The binder covered a stretch of β-strand, the flank of a helix and a nearby loop on DNA-directed RNA polymerase subunit epsilon from Pediococcus, a surface that mixed hydrophobic and charged side chains. All structures and outcomes described here were computed, and none was measured in an experiment.

Target sequence: MIFKVLFQTAAESTPKRETTESIYLEAPTKEDAIQLVEDNTDYNIEFVEPLEGKSLEYEQQSVNYKLTKF

Starting binder, a nanobody: EVQLVESGGGLVQPGGSLRLSCAASGRPFSTFNLAWYRQAPGKGRELVAGINREGITIYADSVKGRFTISRDNAKNTLYLQMNSLRPEDTAVYYCAAGGLDFPVSSLLDEEYALYWGQGTLVTVSS

Co-folded model of the target and the binder:
């Protein structure tokens, strides 16, 4: 399953929408996606959205769409 | 790794009080929106109270005036003071943490929670 993970860098103490970044990753569950990010980054996770069906197709049309591998 | 651990549950008579605590580790505590959820036997899990990063609170109607949520960022601890307890407050109580700075009402929906504790049992019985 593909997840969109919204995060702030660890240097940010006050999350803001304009400093929120995102990555896309593949994991079996939301909990596994969170664990992957926790194990491999210092990111402060803000939200994890599962992408499937039309939502996934919409995101994949972006020129910036790329799966992150750790 | 972010971990949440609840404590303070137990058996109490109707009309009594309990204070639940949730200790958090692994990430600066001030970066969380926080909530208490509960699940009674045979029922779905429901929001009890939430508190955002700025200290704005929300409460389920069933607990307004009886429960108080608070946070102590210096101690990395979330609290739930429960007063005037009733048998229908019997449940497993869970601490939950989310990251987004939406209105605190976003914690009404479990999909916004990122991290959960294992729960602490509160039993209110004569």
């Amino acid at each position: 399953m593909i997840f969109k993970v919204l995060f702030q860098t660890a240097a940010e103490s006050t999350p803001k929408r304009e400093t929120t970044e995102s990555i896309y990753l593949e994991a079996p569950t939301k909990e596994d996606a969170i664990q992957l990010v926790e194990d491999n980054t210092d990111y402060n996770i803000e939200f994890v959205e599962p992408l499937e069906g039309k939502s996934l197709e919409y995101e994949q049309q972006s020129v910036n769409y790329k799966l992150t591998k750790f | 790794e972010v971990q949440l651990v609840e404590s303070g549950g137990g058996l109490v008579q109707p009309g009594g009080s309990l204070r639940l605590s949730c200790a958090a580790s692994g990430r600066p505590f001030s970066t969380f929106n926080l909530a208490w959820y509960r699940q009674a036997p045979g029922k779905g899990r429901e929001l009890v109270a939430g508190i955002n990063r700025e200290g704005i609170t929300i409460y389920a109607d069933s607990v307004k005036g009886r429960f108080t949520i608070s946070r102590d960022n210096a101690k990395n601890t979330l609290y739930l003071q429960m007063n005037s307890l009733r048998p229908e407050d019997t449940a497993v109580y869970y601490c939950a943490a989310g990251g987004l700075d939406f209105p605190v009402s976003s914690l009404l929906d479990e999909e916004y929670a990122l991290y959960w504790g294992q729960g602490t049992l509160v039993t209110v019985s004569s």

Numbering is sequential along each chain, not by an antibody scheme, and residues are the binder's unless assigned to the target. Each mutant was made from and compared with the reference, the best design up to that point.

## Mutant 1: position 115

With asparagine in place of Tyr115, in CDR3, predicted affinity fell sharply. The tyrosine had rested against the target's helical Ile34 and Glu38 and hydrogen-bonded to the glutamate. The mutant could not be placed reliably; asparagine was probably too short and polar to do the ring's work.

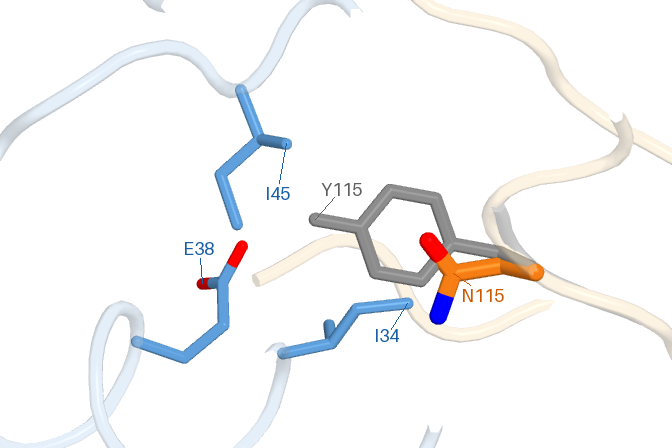
Asparagine (orange) in place of Tyr115 (gray), overlaid on the reference pose, with target Ile34, Glu38 and Ile45 (blue). Only one of the repeated predictions is pictured each time, with dashes for its possible hydrogen bonds; the text goes by what most predictions agree on, which may be fewer bonds.

## Mutant 2: position 99

Leucine in place of Gly99, in CDR3, made predicted affinity fall. The glycine had only grazed target Ile45 and Glu46. The mutant's binding mode was uncertain, but there may have been little room for a side chain beside the strand.

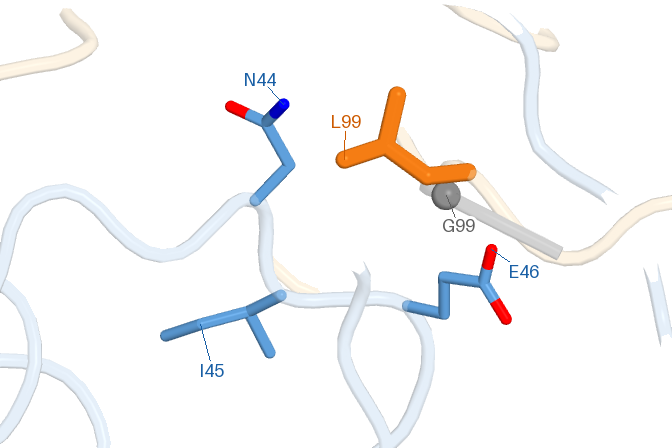
Leucine in place of Gly99, with target Asn44, Ile45 and Glu46.

## Mutant 3: positions 27 and 31

Glutamine in place of Arg27 and leucine in place of Thr31, both in CDR1, brought a large fall in predicted affinity and no dependable pose. Arg27 had touched target Asn44, hydrogen-bonded to the target's Ile45 backbone and formed a salt bridge with its Glu46, whereas Thr31 had merely brushed target Ser13. Losing arginine seemed the likelier cause, though the substitutions were not separated.

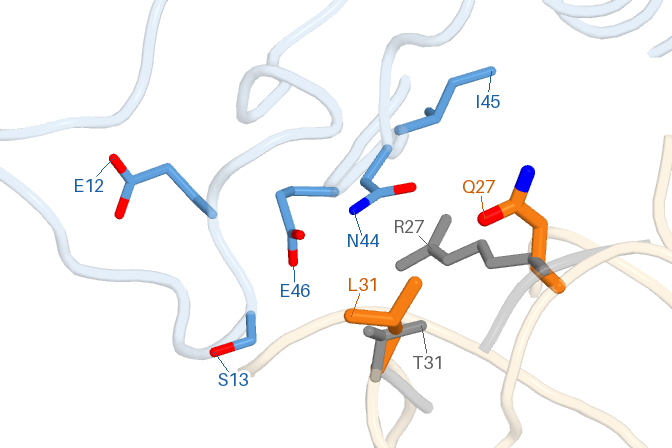
Glutamine in place of Arg27 and leucine in place of Thr31, overlaid on the reference pose, with target Ser13, Asn44, Ile45 and Glu46.

## Mutant 4: position 100

With glycine in place of Leu100, in CDR3, predicted affinity rose, and this mutant became the reference. Leucine's packing against target Glu46 and Phe47 disappeared, but Phe102 took up both partners. Target Glu46 kept a hydrogen bond to the backbone at position 100 and gained one to that of Asp101, while losing its salt bridge with Arg53. Glycine's flexibility may have let the loop settle more favorably.

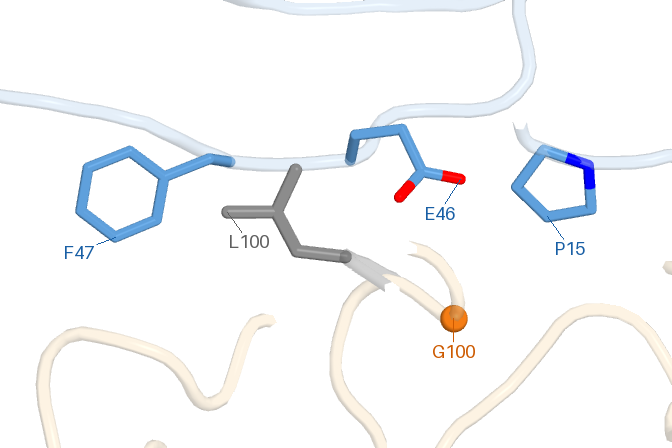
Glycine in place of Leu100, with target Pro15, Glu46 and Phe47.

## Mutant 5: position 101

Leucine in place of Asp101, in CDR3, produced a large rise in predicted affinity and was carried forward. Aspartate had formed a salt bridge and a hydrogen bond with target Arg17. Leucine gave these up and lay across target Pro15, Lys16 and Arg17, keeping its backbone bond to target Glu46. Lysine and arginine have long hydrocarbon stems, so this charged patch apparently rewarded nonpolar packing over charge pairing.

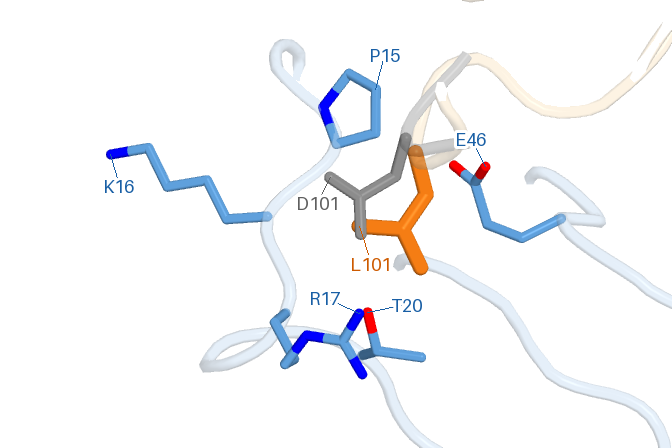
Leucine in place of Asp101, with target Pro15, Lys16, Arg17 and Glu46.

## Mutant 6: position 101

With phenylalanine in place of Leu101, predicted affinity fell. Phenylalanine retained leucine's partners and added packing against target Glu46, so the contacts did not explain the loss. A rigid ring may have fitted less comfortably.

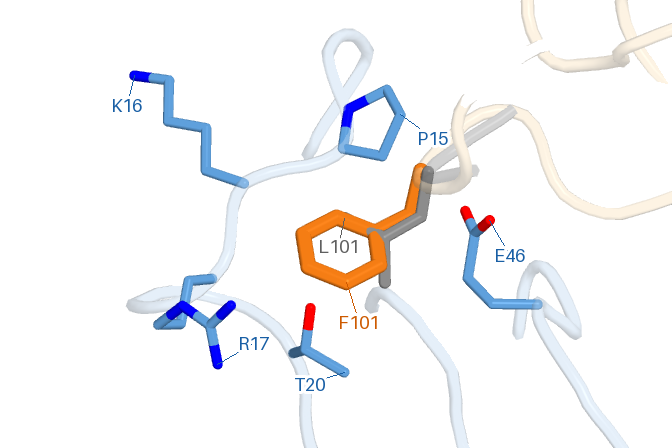
Phenylalanine in place of Leu101, with target Pro15, Lys16, Arg17 and Glu46.

## Mutant 7: position 27

Glutamate in place of Arg27 caused a steep fall in predicted affinity. Arginine's contacts with target Asn44 and Ile45 vanished, and glutamate found no lasting partner. The binder shifted, and Glu111 lost its packing against target Phe47. A shorter, negative side chain probably suited this acidic part of the target poorly.

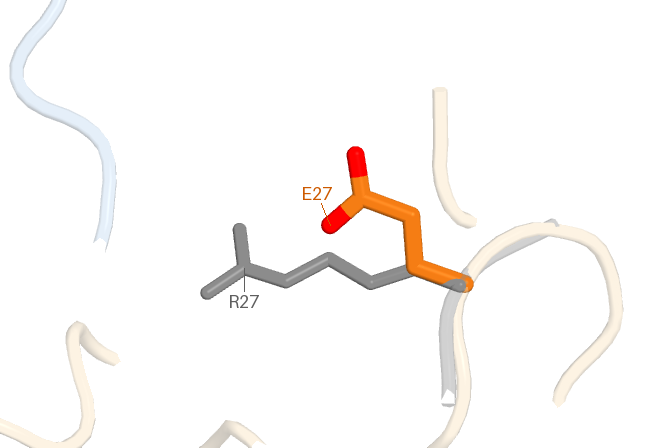
Glutamate in place of Arg27, with the reference binder overlaid on the mutant's pose and no target residue near enough to draw.

## Mutant 8: position 99

With arginine in place of Gly99, predicted affinity fell greatly. Where glycine had made little contact, arginine pressed against target Asn44 and Glu46 and hydrogen-bonded to the target's Ile45 backbone. However, Arg27 lost its own bond to that backbone and rearranged, and Gly100 lost its bond to target Glu46. As with leucine here, crowding was a plausible cause.

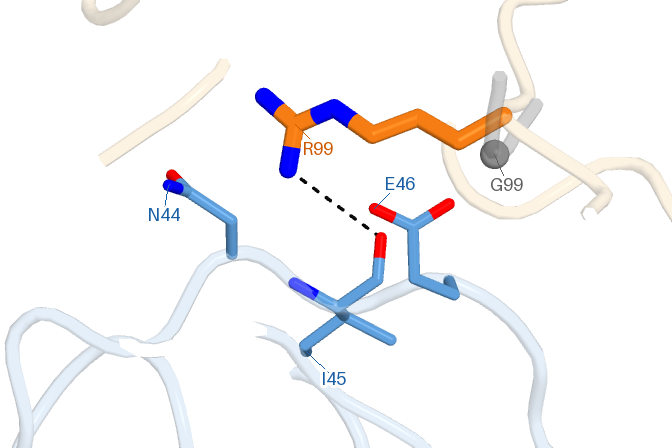
Arginine in place of Gly99, with target Asn44, Ile45 and Glu46.

## Mutant 9: positions 101 and 111

Tryptophan in place of Leu101, together with aspartate in place of Glu111 in CDR3, made predicted affinity fall. Tryptophan covered leucine's patch and hydrogen-bonded to target Thr20, but lost the backbone bond to target Glu46, while Gly99 gained one. Aspartate kept the backbone bond to target Lys30 but no longer reached target Phe47. Either substitution could have been responsible.

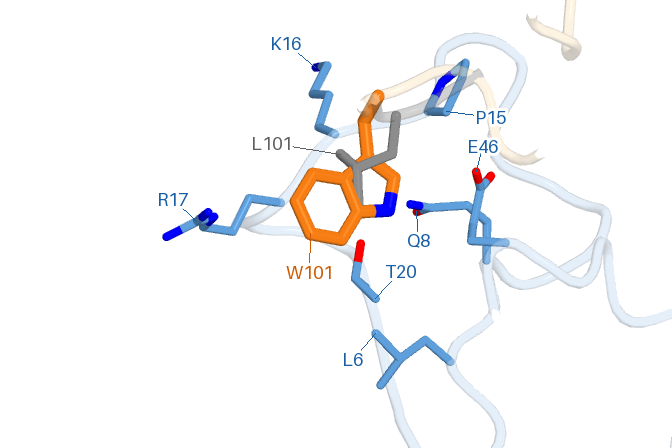
Tryptophan in place of Leu101, with target Pro15, Lys16, Arg17, Thr20 and Glu46.

## Mutant 10: position 100

Phenylalanine in place of Gly100 led to a large fall in predicted affinity. The backbone bond to target Glu46 survived, and the ring reached target Pro15. Yet Arg53 and Leu101 both lost that proline, and Phe102 came away from target Glu46, suggesting that bulk here displaced useful neighbors.

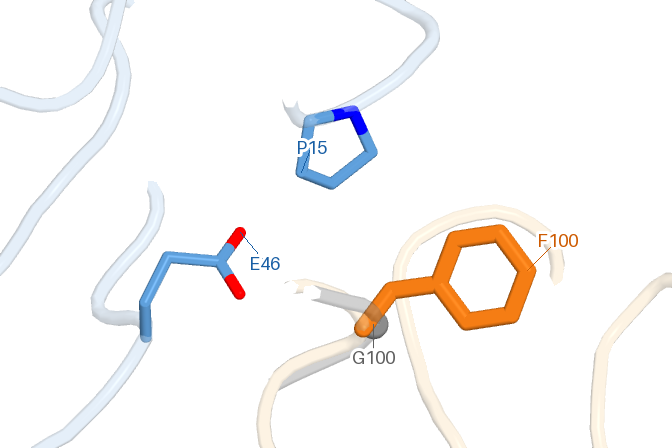
Phenylalanine in place of Gly100, with target Pro15 and Glu46.

## Mutant 11: position 112

With alanine in place of Tyr112, in CDR3, predicted affinity fell. Tyrosine had leaned against target Phe47, which alanine's methyl group scarcely reached. The cost probably came from leaving that hydrophobic ring less covered.

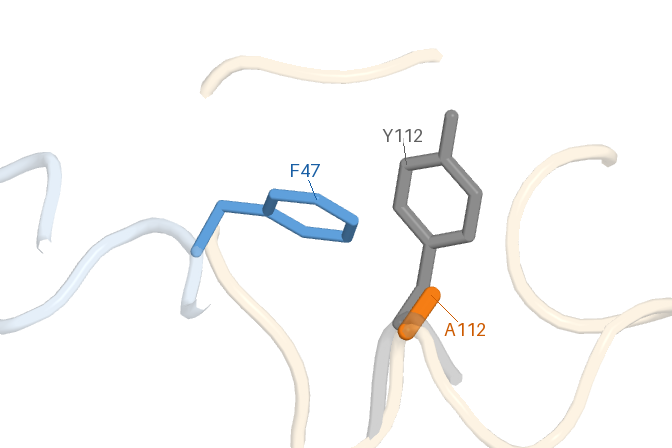
Alanine in place of Tyr112, with target Phe47.

## Mutant 12: position 114

Glycine in place of Leu114, in CDR3, made predicted affinity fall steeply and left the binder's placement uncertain. Leucine had bridged the target's helix and strand, touching their Ile34, Ile45, Glu46 and Phe47. Removing its side chain presumably took away a central hydrophobic anchor.

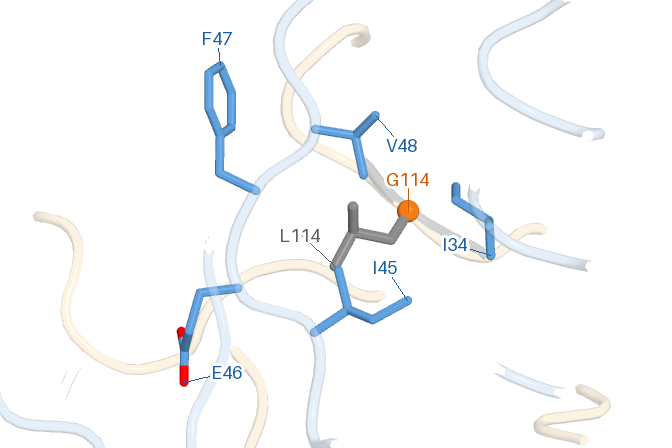
Glycine in place of Leu114, overlaid on the reference pose, with target Ile34, Ile45, Glu46 and Phe47.

## Mutant 13: positions 27 and 53

Glutamate in place of Arg27 was paired with phenylalanine in place of Arg53, in CDR2, and predicted affinity fell sharply. Arg27 had engaged target Asn44 and Ile45, and Arg53 target Pro15; no trustworthy pose emerged for the mutant. Glutamate alone had already been very costly, so phenylalanine's effect remained unknown.

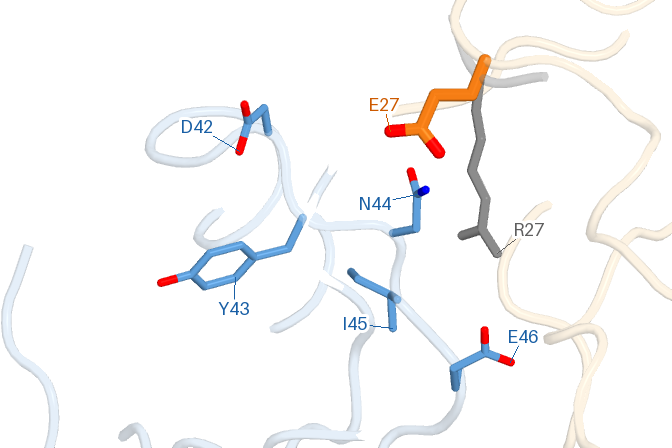
Glutamate in place of Arg27, overlaid on the reference pose, with target Asp42, Asn44, Ile45 and Glu46.

## Mutant 14: positions 27 and 101

With glutamine in place of Arg27 and lysine in place of Leu101, predicted affinity fell far below the reference, and the complex could not be modelled with confidence. Glutamine may have missed arginine's bond to target Ile45, while lysine may have been repelled by target Lys16 and Arg17, where leucine had packed. Their shares could not be separated.

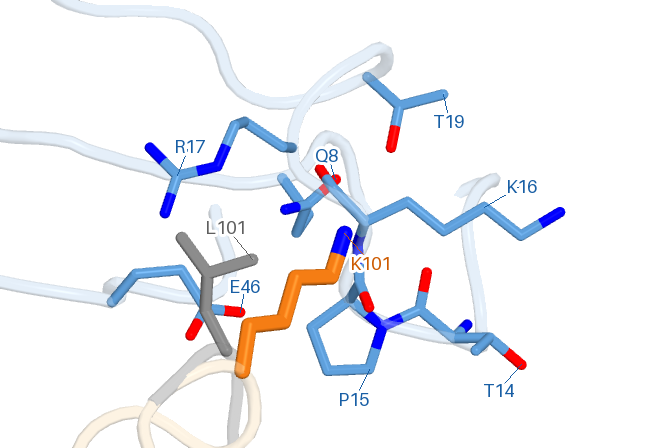
Lysine in place of Leu101, overlaid on the reference pose, with target Pro15, Lys16 and Arg17.

## Mutant 15: positions 31 and 111

Arginine in place of both Thr31 and Glu111 left predicted affinity about level, and the reference stood. Unlike the lightly touching threonine, Arg31 hydrogen-bonded to target Gln8, Glu12, Ser13 and Asn44. Arg111 kept the backbone bond to target Lys30 but lost target Phe47, while Arg27 traded its earlier contacts for polar ones with target Glu38, Tyr43 and Asn44. Gains and losses may have cancelled.

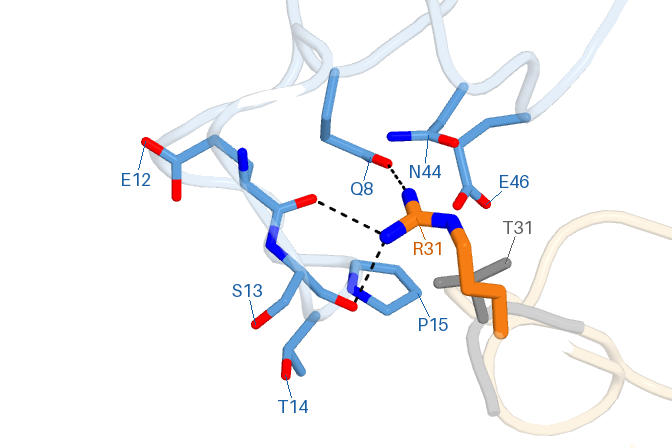
Arginine in place of Thr31, with target Gln8, Glu12, Ser13 and Asn44.

## Mutant 16: positions 54 and 113

With aspartate in place of Glu54 in CDR2 and isoleucine in place of Ala113 in CDR3, predicted affinity rose, and both entered the reference. Position 54 had no persistent target contact before or after, and position 113 kept its backbone hydrogen bond to target Lys30. The contacts did not explain the gain, and neither substitution could be credited alone.

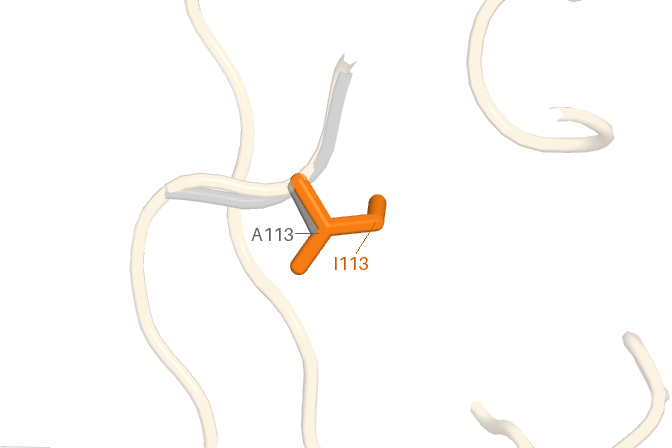
Isoleucine in place of Ala113, with no target residue near enough to draw.

## Mutant 17: positions 53 and 111

Tyrosine in place of Arg53 and tryptophan in place of Glu111 brought a fall in predicted affinity. Arginine had lain against target Thr14 and Pro15, and tyrosine kept only the threonine. Tryptophan preserved glutamate's contacts, adding packing against target Lys30 and Pro50 and a hydrogen bond to the target's Val48 backbone. Losing the proline or accommodating the large ring may have outweighed these additions.

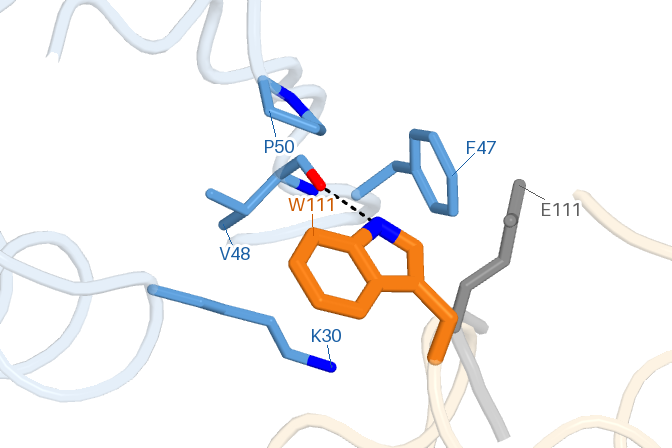
Tryptophan in place of Glu111, with target Lys30, Phe47, Val48 and Pro50.

## What the predictions favored

Mutant 16 was the best overall, with a confidently modelled interface and a predicted affinity far above the start. It carried Asp54, Gly100, Leu101 and Ile113.

Final sequence: EVQLVESGGGLVQPGGSLRLSCAASGRPFSTFNLAWYRQAPGKGRELVAGINRDGITIYADSVKGRFTISRDNAKNTLYLQMNSLRPEDTAVYYCAAGGGLFPVSSLLDEEYILYWGQGTLVTVSS

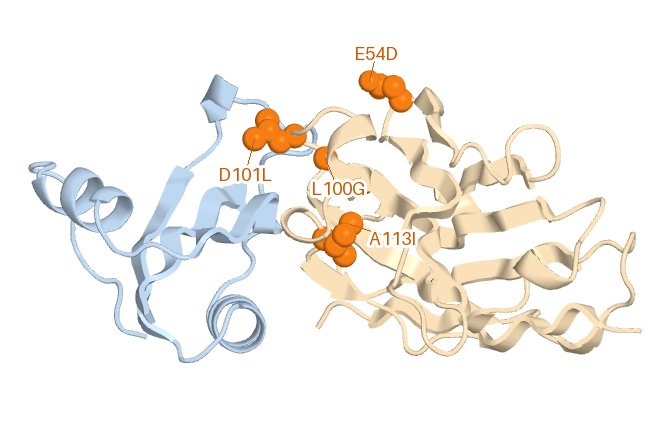
The final complex, with the target pale blue, the binder pale orange and side chains that differ from the start as orange spheres.

The predictions favored an interface carried mainly by CDR3. Over the target's helix and strand, around its Ile34 and Phe47, this meant aliphatic Leu114 and aromatic Tyr112 and Tyr115, joined by Phe102, which was never varied. Against the target's Pro15 and Lys16, a medium-sized aliphatic residue at position 101 did better than an acidic or aromatic one. Glycine was preferred at 99 and 100, and backbone hydrogen bonds tied positions 100 and 101 to target Glu46, and 111 and 113 to target Lys30. In CDR1, the long, positive Arg27 reached the target strand, and every mutant lacking it fared much worse.

The changes to avoid were bulk at 99 or 100, small side chains at 112, 114 or 115, and charge reversal at 27. Extra contacts did not by themselves raise predicted affinity, especially when neighboring residues lost theirs.